User: The target is a KOW domain-containing protein.

Target sequence: MIHLVYCDNTGKKGERVLDKIVNGKKTMVVRGAAGRKIPHSRVFKNERLYFMEKGSSRIAATALVKQVENYVKLTEEEITSTLESNQSKLALSEKQKKRWHKKCLCLVEFEQVEEITPLAFDHQGNMDDWLILEKIEDVVVGTSIPYNYDKSKFPK

Starting minibinder sequence: GELMKKKEKLKKKLEKFLKEAGLNIEVIVLTDEEDEKEEVEDLKKEFFKSIKEFKKTGKPPKFVVVPYYIDDVDEMIKKFINRWKAIFNINQ

Computed backbone of the complex, before any changes:
């Protein structure tokens, strides 16, 4: 499987999430919710990541998953310590720390970041800022297929 | 409570944007906790079915589903407006 990761577009140009990824300042992403949500327990070492800055519709970089840490039912103190101990890789802003202060976390460390000739993303109406796909062409304008909501669901 | 007021503000602001763009679409806001429940799965399936139909025929959905996952309503409004401009081909 491969993954499309939506990157937050807040901040000054050159200091946004995708900029940090491309310049090597950020080598880990986190996703979290009150319960398990995509990509928790569904992303694995050596899978391909693609990165897109929100609002750009341009898939502009790739990486390989190096390591994944999955947590459930964290206490408030455990959430704080988990985010803080990984901050050198996560490079979260204060606003992003608040955003990801959640009881269930998926931390995805990546390596081998490469900029690519941008691909035009075909928006699918998905609610999450992460897609799990068989191939990137499934969401590229001209080759895309209908979004399969059932594959995005997390089993209860 | 305050969460209910924030959800209602998000719903109303997004519905207003869609109406100004010529779309009469209801906005249904779900928290993380609500989104996990089985009772909303049929609603979400119908939403994604209607997006597929829109892409084929141009018939707009009757409703959209919006997650509420951060405490900044204005940021959420901006995020979903930008997403919907792309999905519904609304001029910027």
């Amino acid at each position: 499987m491969i993954h499309l990761v939506y990157c937050d577009n807040t901040g000054k140009k050159g200091e946004r999430v995708l900029d940090k990824i491309v310049n090597g300042k950020k080598t880990m992403v986190v996703r979290g919710a009150a319960g398990r949500k995509i990509p928790h327990s569904r992303v694995f070492k050596n899978e391909r990541l693609y990165f897109m800055e929100k609002g750009s519709s341009r898939i502009a970089a790739t990486a390989l998953v190096k390591q994944v840490e999955n947590y459930v039912k964290l206490t408030e103190e455990e959430i704080t310590s988990t985010l803080e101990s990984n901050q050198s890789k996560l490079a979260l802003s204060e606003k992003q720390k608040k955003r990801w202060h959640k009881k269930c976390l998926c931390l995805v460390e990546f390596e081998q970041v490469e900029e690519i000739t941008p691909l035009a993303f075909d928006h699918q109406g998905n609610m999450d800022d992460w897609l799990i796909l068989e191939k990137i062409e499934d969401v590229v304008v001209g080759t895309s297929i209908p979004y399969n909501y059932d594959k995005s669901k997390f089993p209860k | 409570g305050e969460l209910m007021k924030k959800k209602e503000k998000l719903k109303k602001k997004l519905e207003k944007f869609l109406k100004e763009a010529g779309l009469n679409i209801e906005v249904i806001v779900l928290t993380d906790e609500e989104d996990e429940k089985e009772e909303v799965e049929d609603l979400k399936k119908e939403f994604f079915k209607s997006i597929k139909e829109f892409k084929k025929t141009g018939k707009p959905p009757k409703f959209v589903v919006v997650p509420y996952y951060i405490d900044d309503v204005d940021e959420m409004i901006k995020k979903f407006i930008n997403r919907w401009k792309a999905i519904f081909n609304i001029n910027q």

Advisor: Every structure and every effect on binding discussed here is a computed prediction, not a measurement.

User: What does p.Arg83Asn do to the binder?

Advisor: Arg83, in helix 4, hydrogen-bonds to the backbone of target Asn126 and forms a salt bridge with target Asp129. The substitution is expected to hurt. No reliable binding pose emerges, probably because asparagine lacks both the reach and the charge to link those residues.

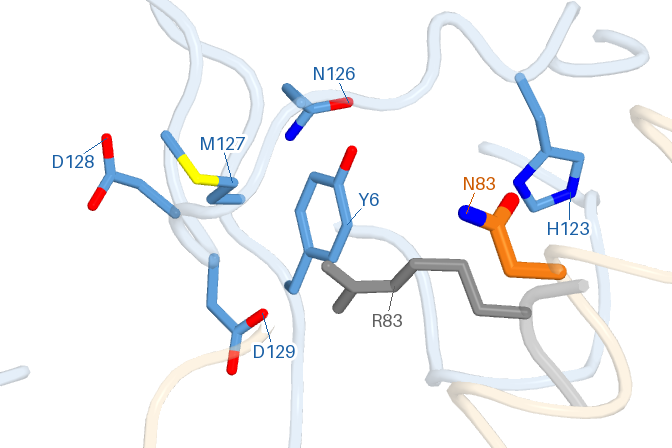
Binder p.Arg83Asn is overlaid on the parent's pose, with the old side chain gray, the new one orange, and target residues including Asn126 and Asp129 blue. In every panel, a dashed line is a polar contact in that particular model; only those that persist from model to model count as bonds in the text.

User: What about p.Lys44Met/p.Lys55Gln?

Advisor: Both sit in helix 3. Lys44 lies against target Tyr149 and hydrogen-bonds to it, while Lys55 pairs with target Asp122 and bonds to the target's His123 backbone. Predicted affinity decreases, and the binder's placement becomes uncertain. Losing the charge pair may matter, but the two effects cannot be separated.

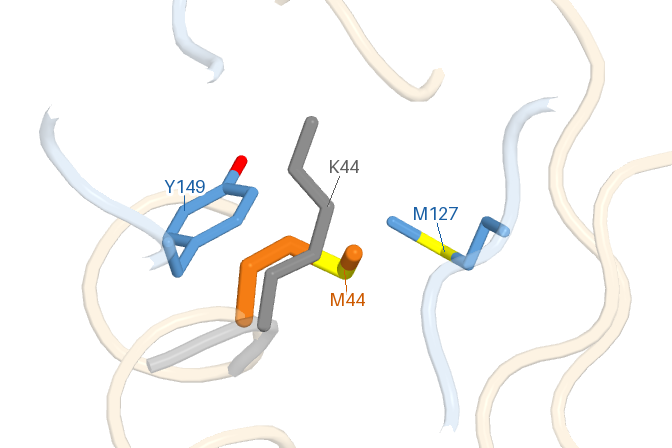
Binder p.Lys44Met is overlaid on the parent's pose near target Met127 and Tyr149.

User: How does p.Phe48Ile/p.Arg83Leu fare?

Advisor: Phe48, in helix 3, rests on target Gly125, Asn126 and Tyr149, and Arg83 links target Asn126 and Asp129. This variant comes out behind in the prediction, without a dependable pose. Leucine cannot make arginine's polar bonds, and isoleucine may cover the surface less well than a flat ring.

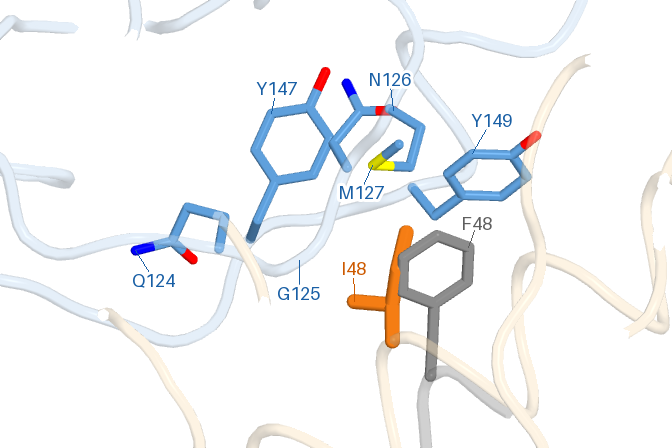
Binder p.Phe48Ile is shown with target Gly125, Asn126, Tyr147 and Tyr149.

User: And p.Phe47Tyr?

Advisor: Phe47, in helix 3, only grazes target Gly125. The substitution is expected to enhance affinity, so this variant becomes the parent. Tyr47 settles against that glycine and hydrogen-bonds to its backbone. Glycine leaves its backbone accessible, which probably suits the added hydroxyl. Some contacts shift elsewhere: binder Asp32 gains a bond to the target's Ala34 backbone, while binder Asp72 loses its salt bridge to target Lys95.

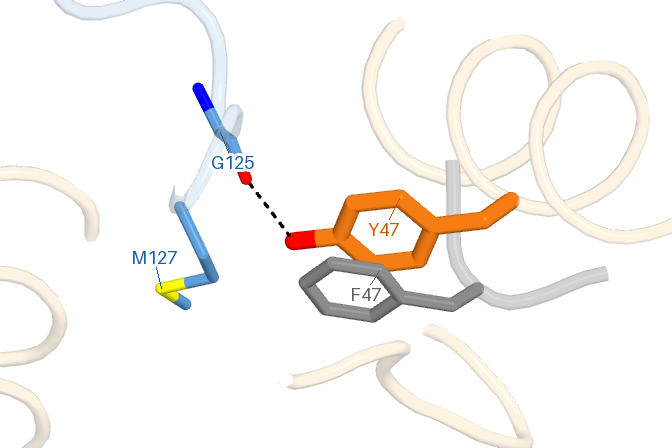
Binder p.Phe47Tyr appears beside target Gly125 and Met127.

User: What happens with p.Phe48Tyr/p.Arg83Trp?

Advisor: In this parent, Phe48 touches target Asn126, Tyr147 and Tyr149. Arg83 lies against target Tyr6 and Met127, bonds to the target backbone from Asn126 to Asp128, and pairs with Asp129. The variant is inferior by the score. Tyr48 keeps the same partners, whereas Trp83 packs against the target loop and retains the Asn126 bond but loses the salt bridge and other backbone bonds. That makes position 83 the likelier cause.

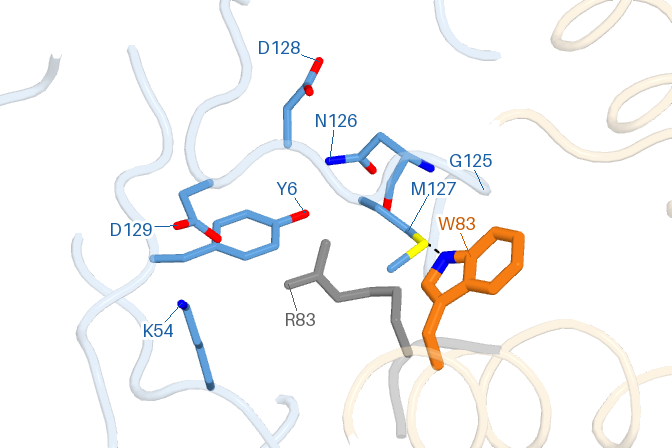
Binder p.Arg83Trp is shown with target Tyr6 and Gly125 through Asp129.

User: What about p.Asp32Gly/p.Glu36Gln?

Advisor: Both acids belong to helix 2. Asp32 contacts target Ala33 and Ala34 and pairs with target Lys102; Glu36 touches target Gly35 and pairs with target Arg36. Predicted affinity decreases sharply, and the model cannot place the binder reliably. Removing both charges plausibly releases this helix from the target's basic residues, and glycine may also destabilize it.

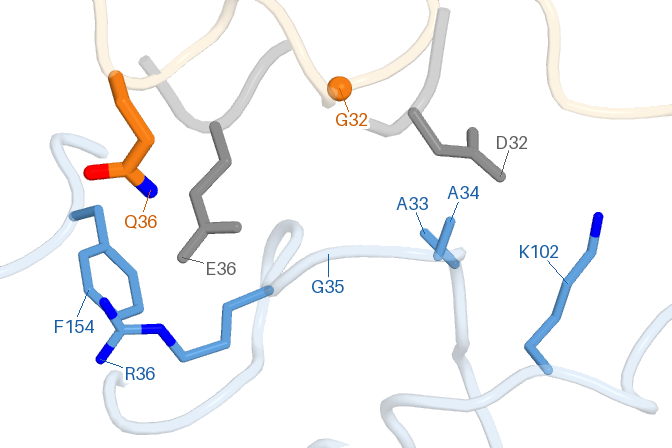
Binder p.Asp32Gly/p.Glu36Gln is overlaid on the parent's pose near target Ala34, Arg36 and Lys102.

User: What does p.Ile70Asp do?

Advisor: Ile70 sits in a loop and just brushes target Arg99. Predicted affinity is essentially unchanged, so the parent stays. Asp70 also only brushes that arginine, forming no salt bridge. Opposite charges probably offer little unless they are positioned to meet.

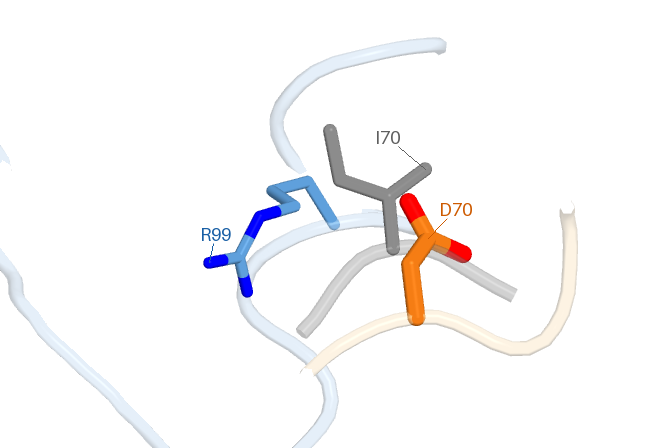
Binder p.Ile70Asp appears beside target Arg99.

User: And p.Asp32Asn/p.Val64Ile?

Advisor: Asp32 bonds to the target's Ala34 backbone and pairs with target Lys102, while Val64, in strand 2, has no consistent target partner. The combination is expected to hurt badly, and gives no trustworthy pose. Asparagine keeps roughly aspartate's shape, which points to the lost charge, though Ile64 could also disturb the binder's fold.

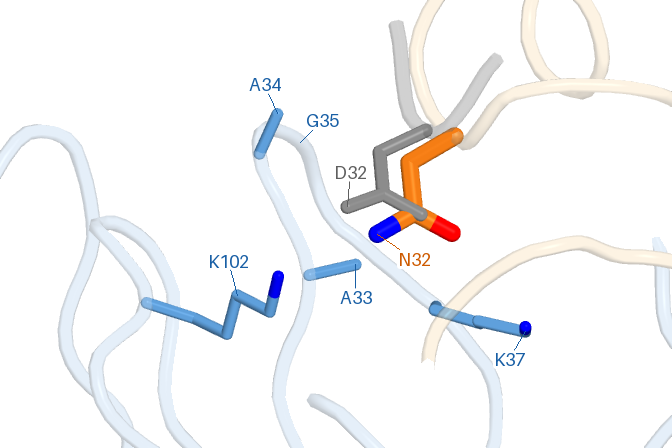
Binder p.Asp32Asn is shown with target Ala33, Ala34 and Lys102.

User: How does p.Pro67Asp/p.Ala86Tyr compare?

Advisor: Pro67, in strand 2, rests on target Met127, and Ala86, in helix 4, on target His123. The pair is expected to reduce affinity. Tyr86 still touches that histidine. Asp67 gains a salt bridge to target Lys37 but leaves the methionine and approaches target Asp128, while binder Asp32 loses its salt bridge. Repulsion and lost contacts may outweigh the new pairing.

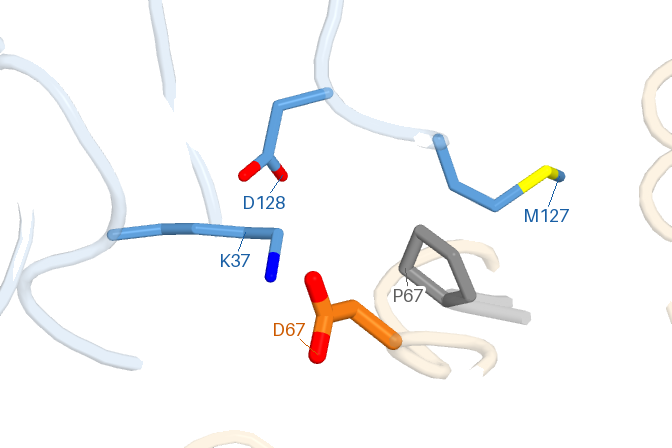
Binder p.Pro67Asp appears among target Lys37, Met127 and Asp128.

User: What about p.Asp32Leu/p.Tyr47Phe?

Advisor: Asp32 engages target Ala33, Ala34 and Lys102, and Tyr47 bonds to the target's Gly125 backbone. The variant comes out far behind in the prediction, with no settled pose. Neither new side chain can hydrogen-bond, so two separate polar attachments are probably lost together.

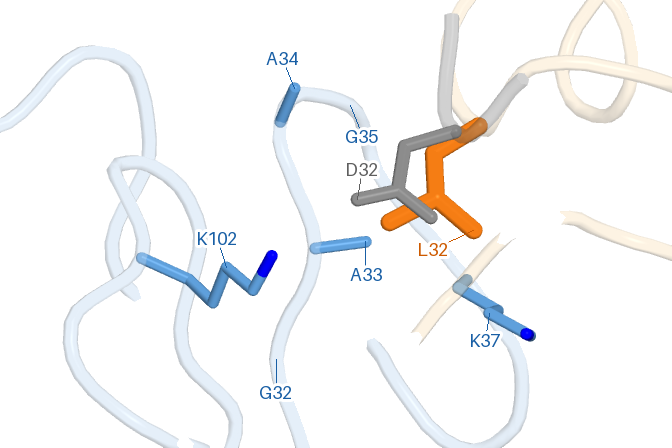
Binder p.Asp32Leu is overlaid on the parent's pose near target Ala33, Ala34 and Lys102.

User: And p.Glu38Tyr/p.Arg83Trp?

Advisor: Glu38, in helix 3, pairs with target Lys156, and Arg83 holds the target loop from Asn126 to Asp129. Predicted affinity decreases. The pose is too uncertain to assign contacts, but trading two salt-bridging residues for neutral aromatics is a plausible cause.

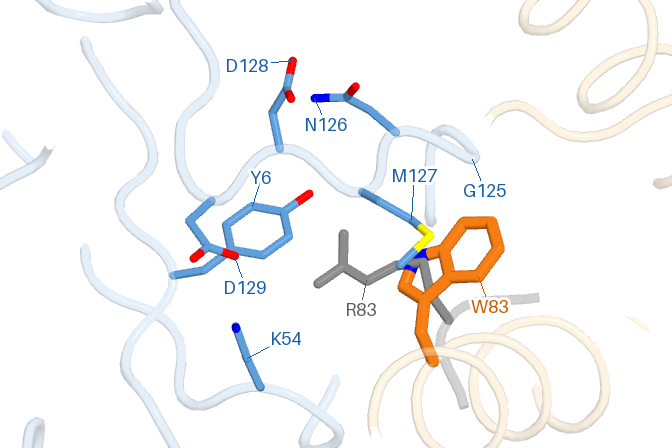
Binder p.Arg83Trp appears with target Tyr6, Lys54 and Gly125 through Asp129.

User: What is the effect of p.Glu36Asp/p.Phe48Ile?

Advisor: Glu36 engages target Gly35 and Arg36, and Phe48 covers target Asn126, Tyr147 and Tyr149. These substitutions are expected to reduce affinity greatly, and no convincing pose remains. Charge and hydrophobic character are both preserved, suggesting that length or shape matters at one or both positions.

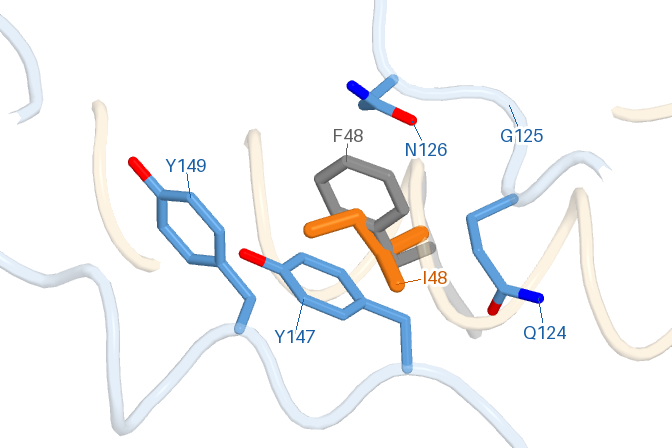
Binder p.Phe48Ile is overlaid on the parent's pose near target Asn126, Tyr147 and Tyr149.

User: How about p.Asp35Glu/p.Val65Tyr?

Advisor: Asp35, in helix 2, sits near the like-charged target Asp128, and Val65, in strand 2, scarcely reaches target Met127. Predicted affinity increases, and both substitutions are carried forward. Glu35 remains near that aspartate but now forms a salt bridge with target Lys37, while Tyr65 lies against the methionine. Extra reach may help at either position.

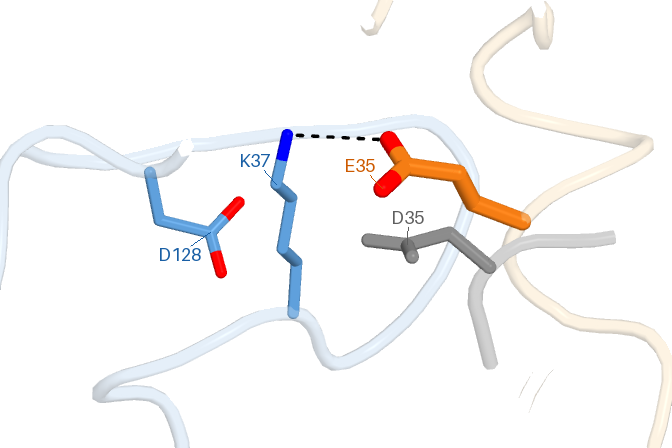
Binder p.Asp35Glu is shown with target Lys37 and Asp128.

User: What does p.Asp32Glu/p.Arg83Asn do?

Advisor: Asp32 holds target Ala33, Ala34 and Lys102, and Arg83 contacts target Tyr6 and Asn126 through Asp129. By the score, this variant is inferior. Glu32 preserves the backbone bond and salt bridge. Asn83 still reaches target Asn126 and Met127 but loses the Asp129 pairing and some backbone bonds, the likelier cost given how p.Arg83Asn fares alone.

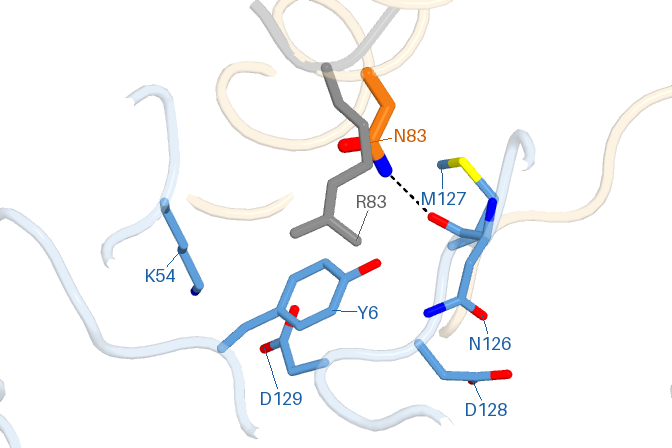
Binder p.Arg83Asn is shown with target Tyr6 and Asn126 through Asp129.

User: And p.Glu33Phe/p.Lys44Ile?

Advisor: Glu33, in helix 2, leans on target Ala34, and Lys44 on target Tyr149. The combination is expected to hurt severely. The binder shifts: Ile44 keeps the tyrosine contact, but Phe33 finds no stable partner, and binder Asp32 loses its bond to the target backbone. The bulky ring may unseat helix 2, although neither substitution is isolated.

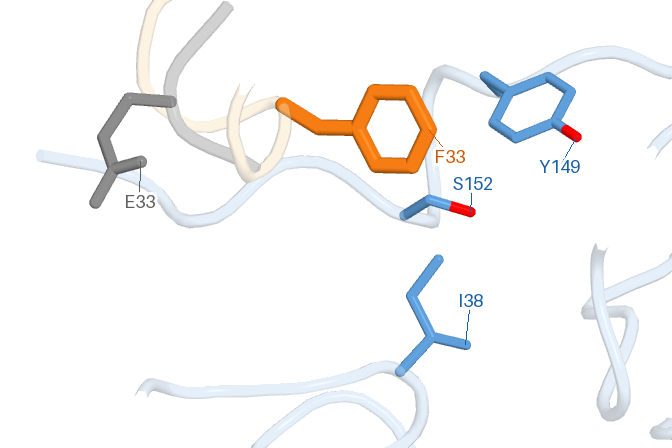
Binder p.Glu33Phe is shown with the parent overlaid on the new pose, near target Ile38, Tyr149 and Ser152.

User: What about p.Lys79Asp/p.Trp84Met?

Advisor: Both lie in helix 4. Lys79 pairs with target Asp129 but sits near target Lys54, and Trp84 makes only glancing contact with target Met127. The variant comes out ahead in the prediction and becomes the parent. Met84 now nestles against that methionine, as does binder Val64, so a flexible side chain may allow closer packing. Asp79 removes the lysine repulsion but faces a like charge in target Asp129, so its contacts offer no clear explanation.

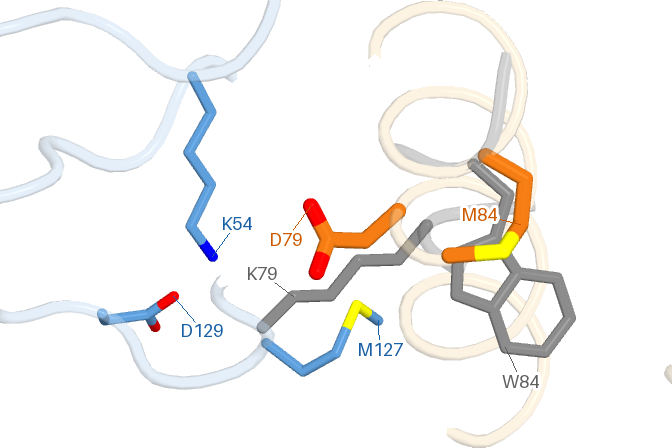
Binder p.Lys79Asp/p.Trp84Met appears with target Lys54, Met127 and Asp129.

User: How does p.Tyr65Trp/p.Ile70Asp fare?

Advisor: Tyr65 lies against target Met127 and Asp128, hydrogen-bonding to both, while Ile70 has no lasting target contact. This pair is expected to help, and both substitutions are kept. Trp65 covers the same residues without those bonds, Asp70 remains unengaged, and binder Arg83 gains a bond to the target's Met127 backbone. Since p.Ile70Asp alone is neutral in an earlier parent, the broader ring is the likelier contributor.

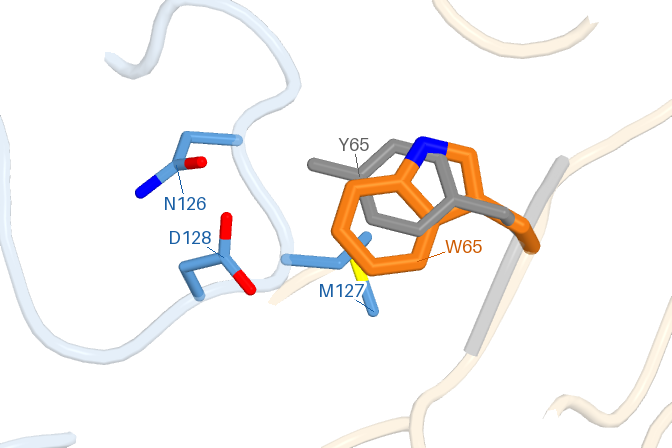
Binder p.Tyr65Trp is shown with target Asn126, Met127 and Asp128.

User: And p.Asp72Glu/p.Arg83His?

Advisor: Asp72, in a loop, pairs with target Lys95, and Arg83 grips target Asn126 through Asp129. Predicted affinity decreases. Glu72 loses steady contact, and binder Glu75 takes over the lysine. His83 touches target Met127 and hydrogen-bonds to target Asp129, but lacks arginine's salt bridge and backbone bonds. Either loss could contribute.

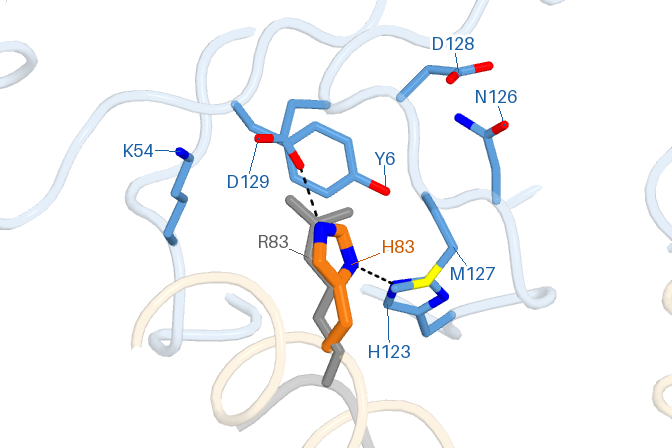
Binder p.Arg83His appears with target Tyr6 and Asn126 through Asp129.

User: Which design is best overall?

Advisor: It carries p.Asp35Glu/p.Phe47Tyr/p.Val65Trp/p.Ile70Asp/p.Lys79Asp/p.Trp84Met. It comes out far ahead of the start in the prediction, with a confidently modelled interface.

Its sequence: GELMKKKEKLKKKLEKFLKEAGLNIEVIVLTDEEEEKEEVEDLKKEYFKSIKEFKKTGKPPKFVWVPYYDDDVDEMIKDFINRMKAIFNINQ

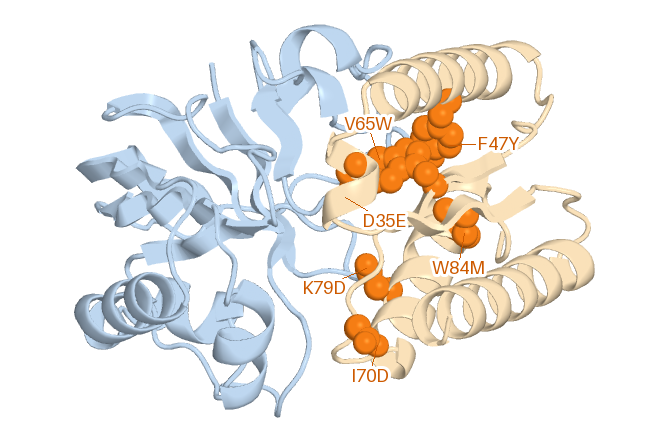
The whole final complex shows the target in pale blue and the binder in pale orange, with side chains that differ from the start as orange spheres.

User: What does this target want from a binder?

Advisor: The predictions favor a close fit around the target loop from Gly125 to Asp129. Binder Arg83 supplies a long, positive side chain that bonds to its backbone and pairs with its Asp129, and binder Tyr47 adds a hydroxyl for the Gly125 backbone. Single substitutions support both choices. Target Met127 appears to prefer hydrophobic surroundings, including a broad aromatic at binder position 65, a flexible methionine at 84 and proline at 67.

Beyond that loop, the predictions favor an acid at binder position 32 for target Lys102, a glutamate at 35 long enough to reach target Lys37, and an aromatic ring at 48 against target Tyr147 and Tyr149. These preferences, like those around Met127, rest on paired substitutions and are less certain.

They disfavor replacing binder Arg83, neutralizing Asp32, shortening or neutralizing Glu36, and swapping charged interface residues for hydrophobic ones. A new charge appears useful only where it reaches a partner without sacrificing existing packing.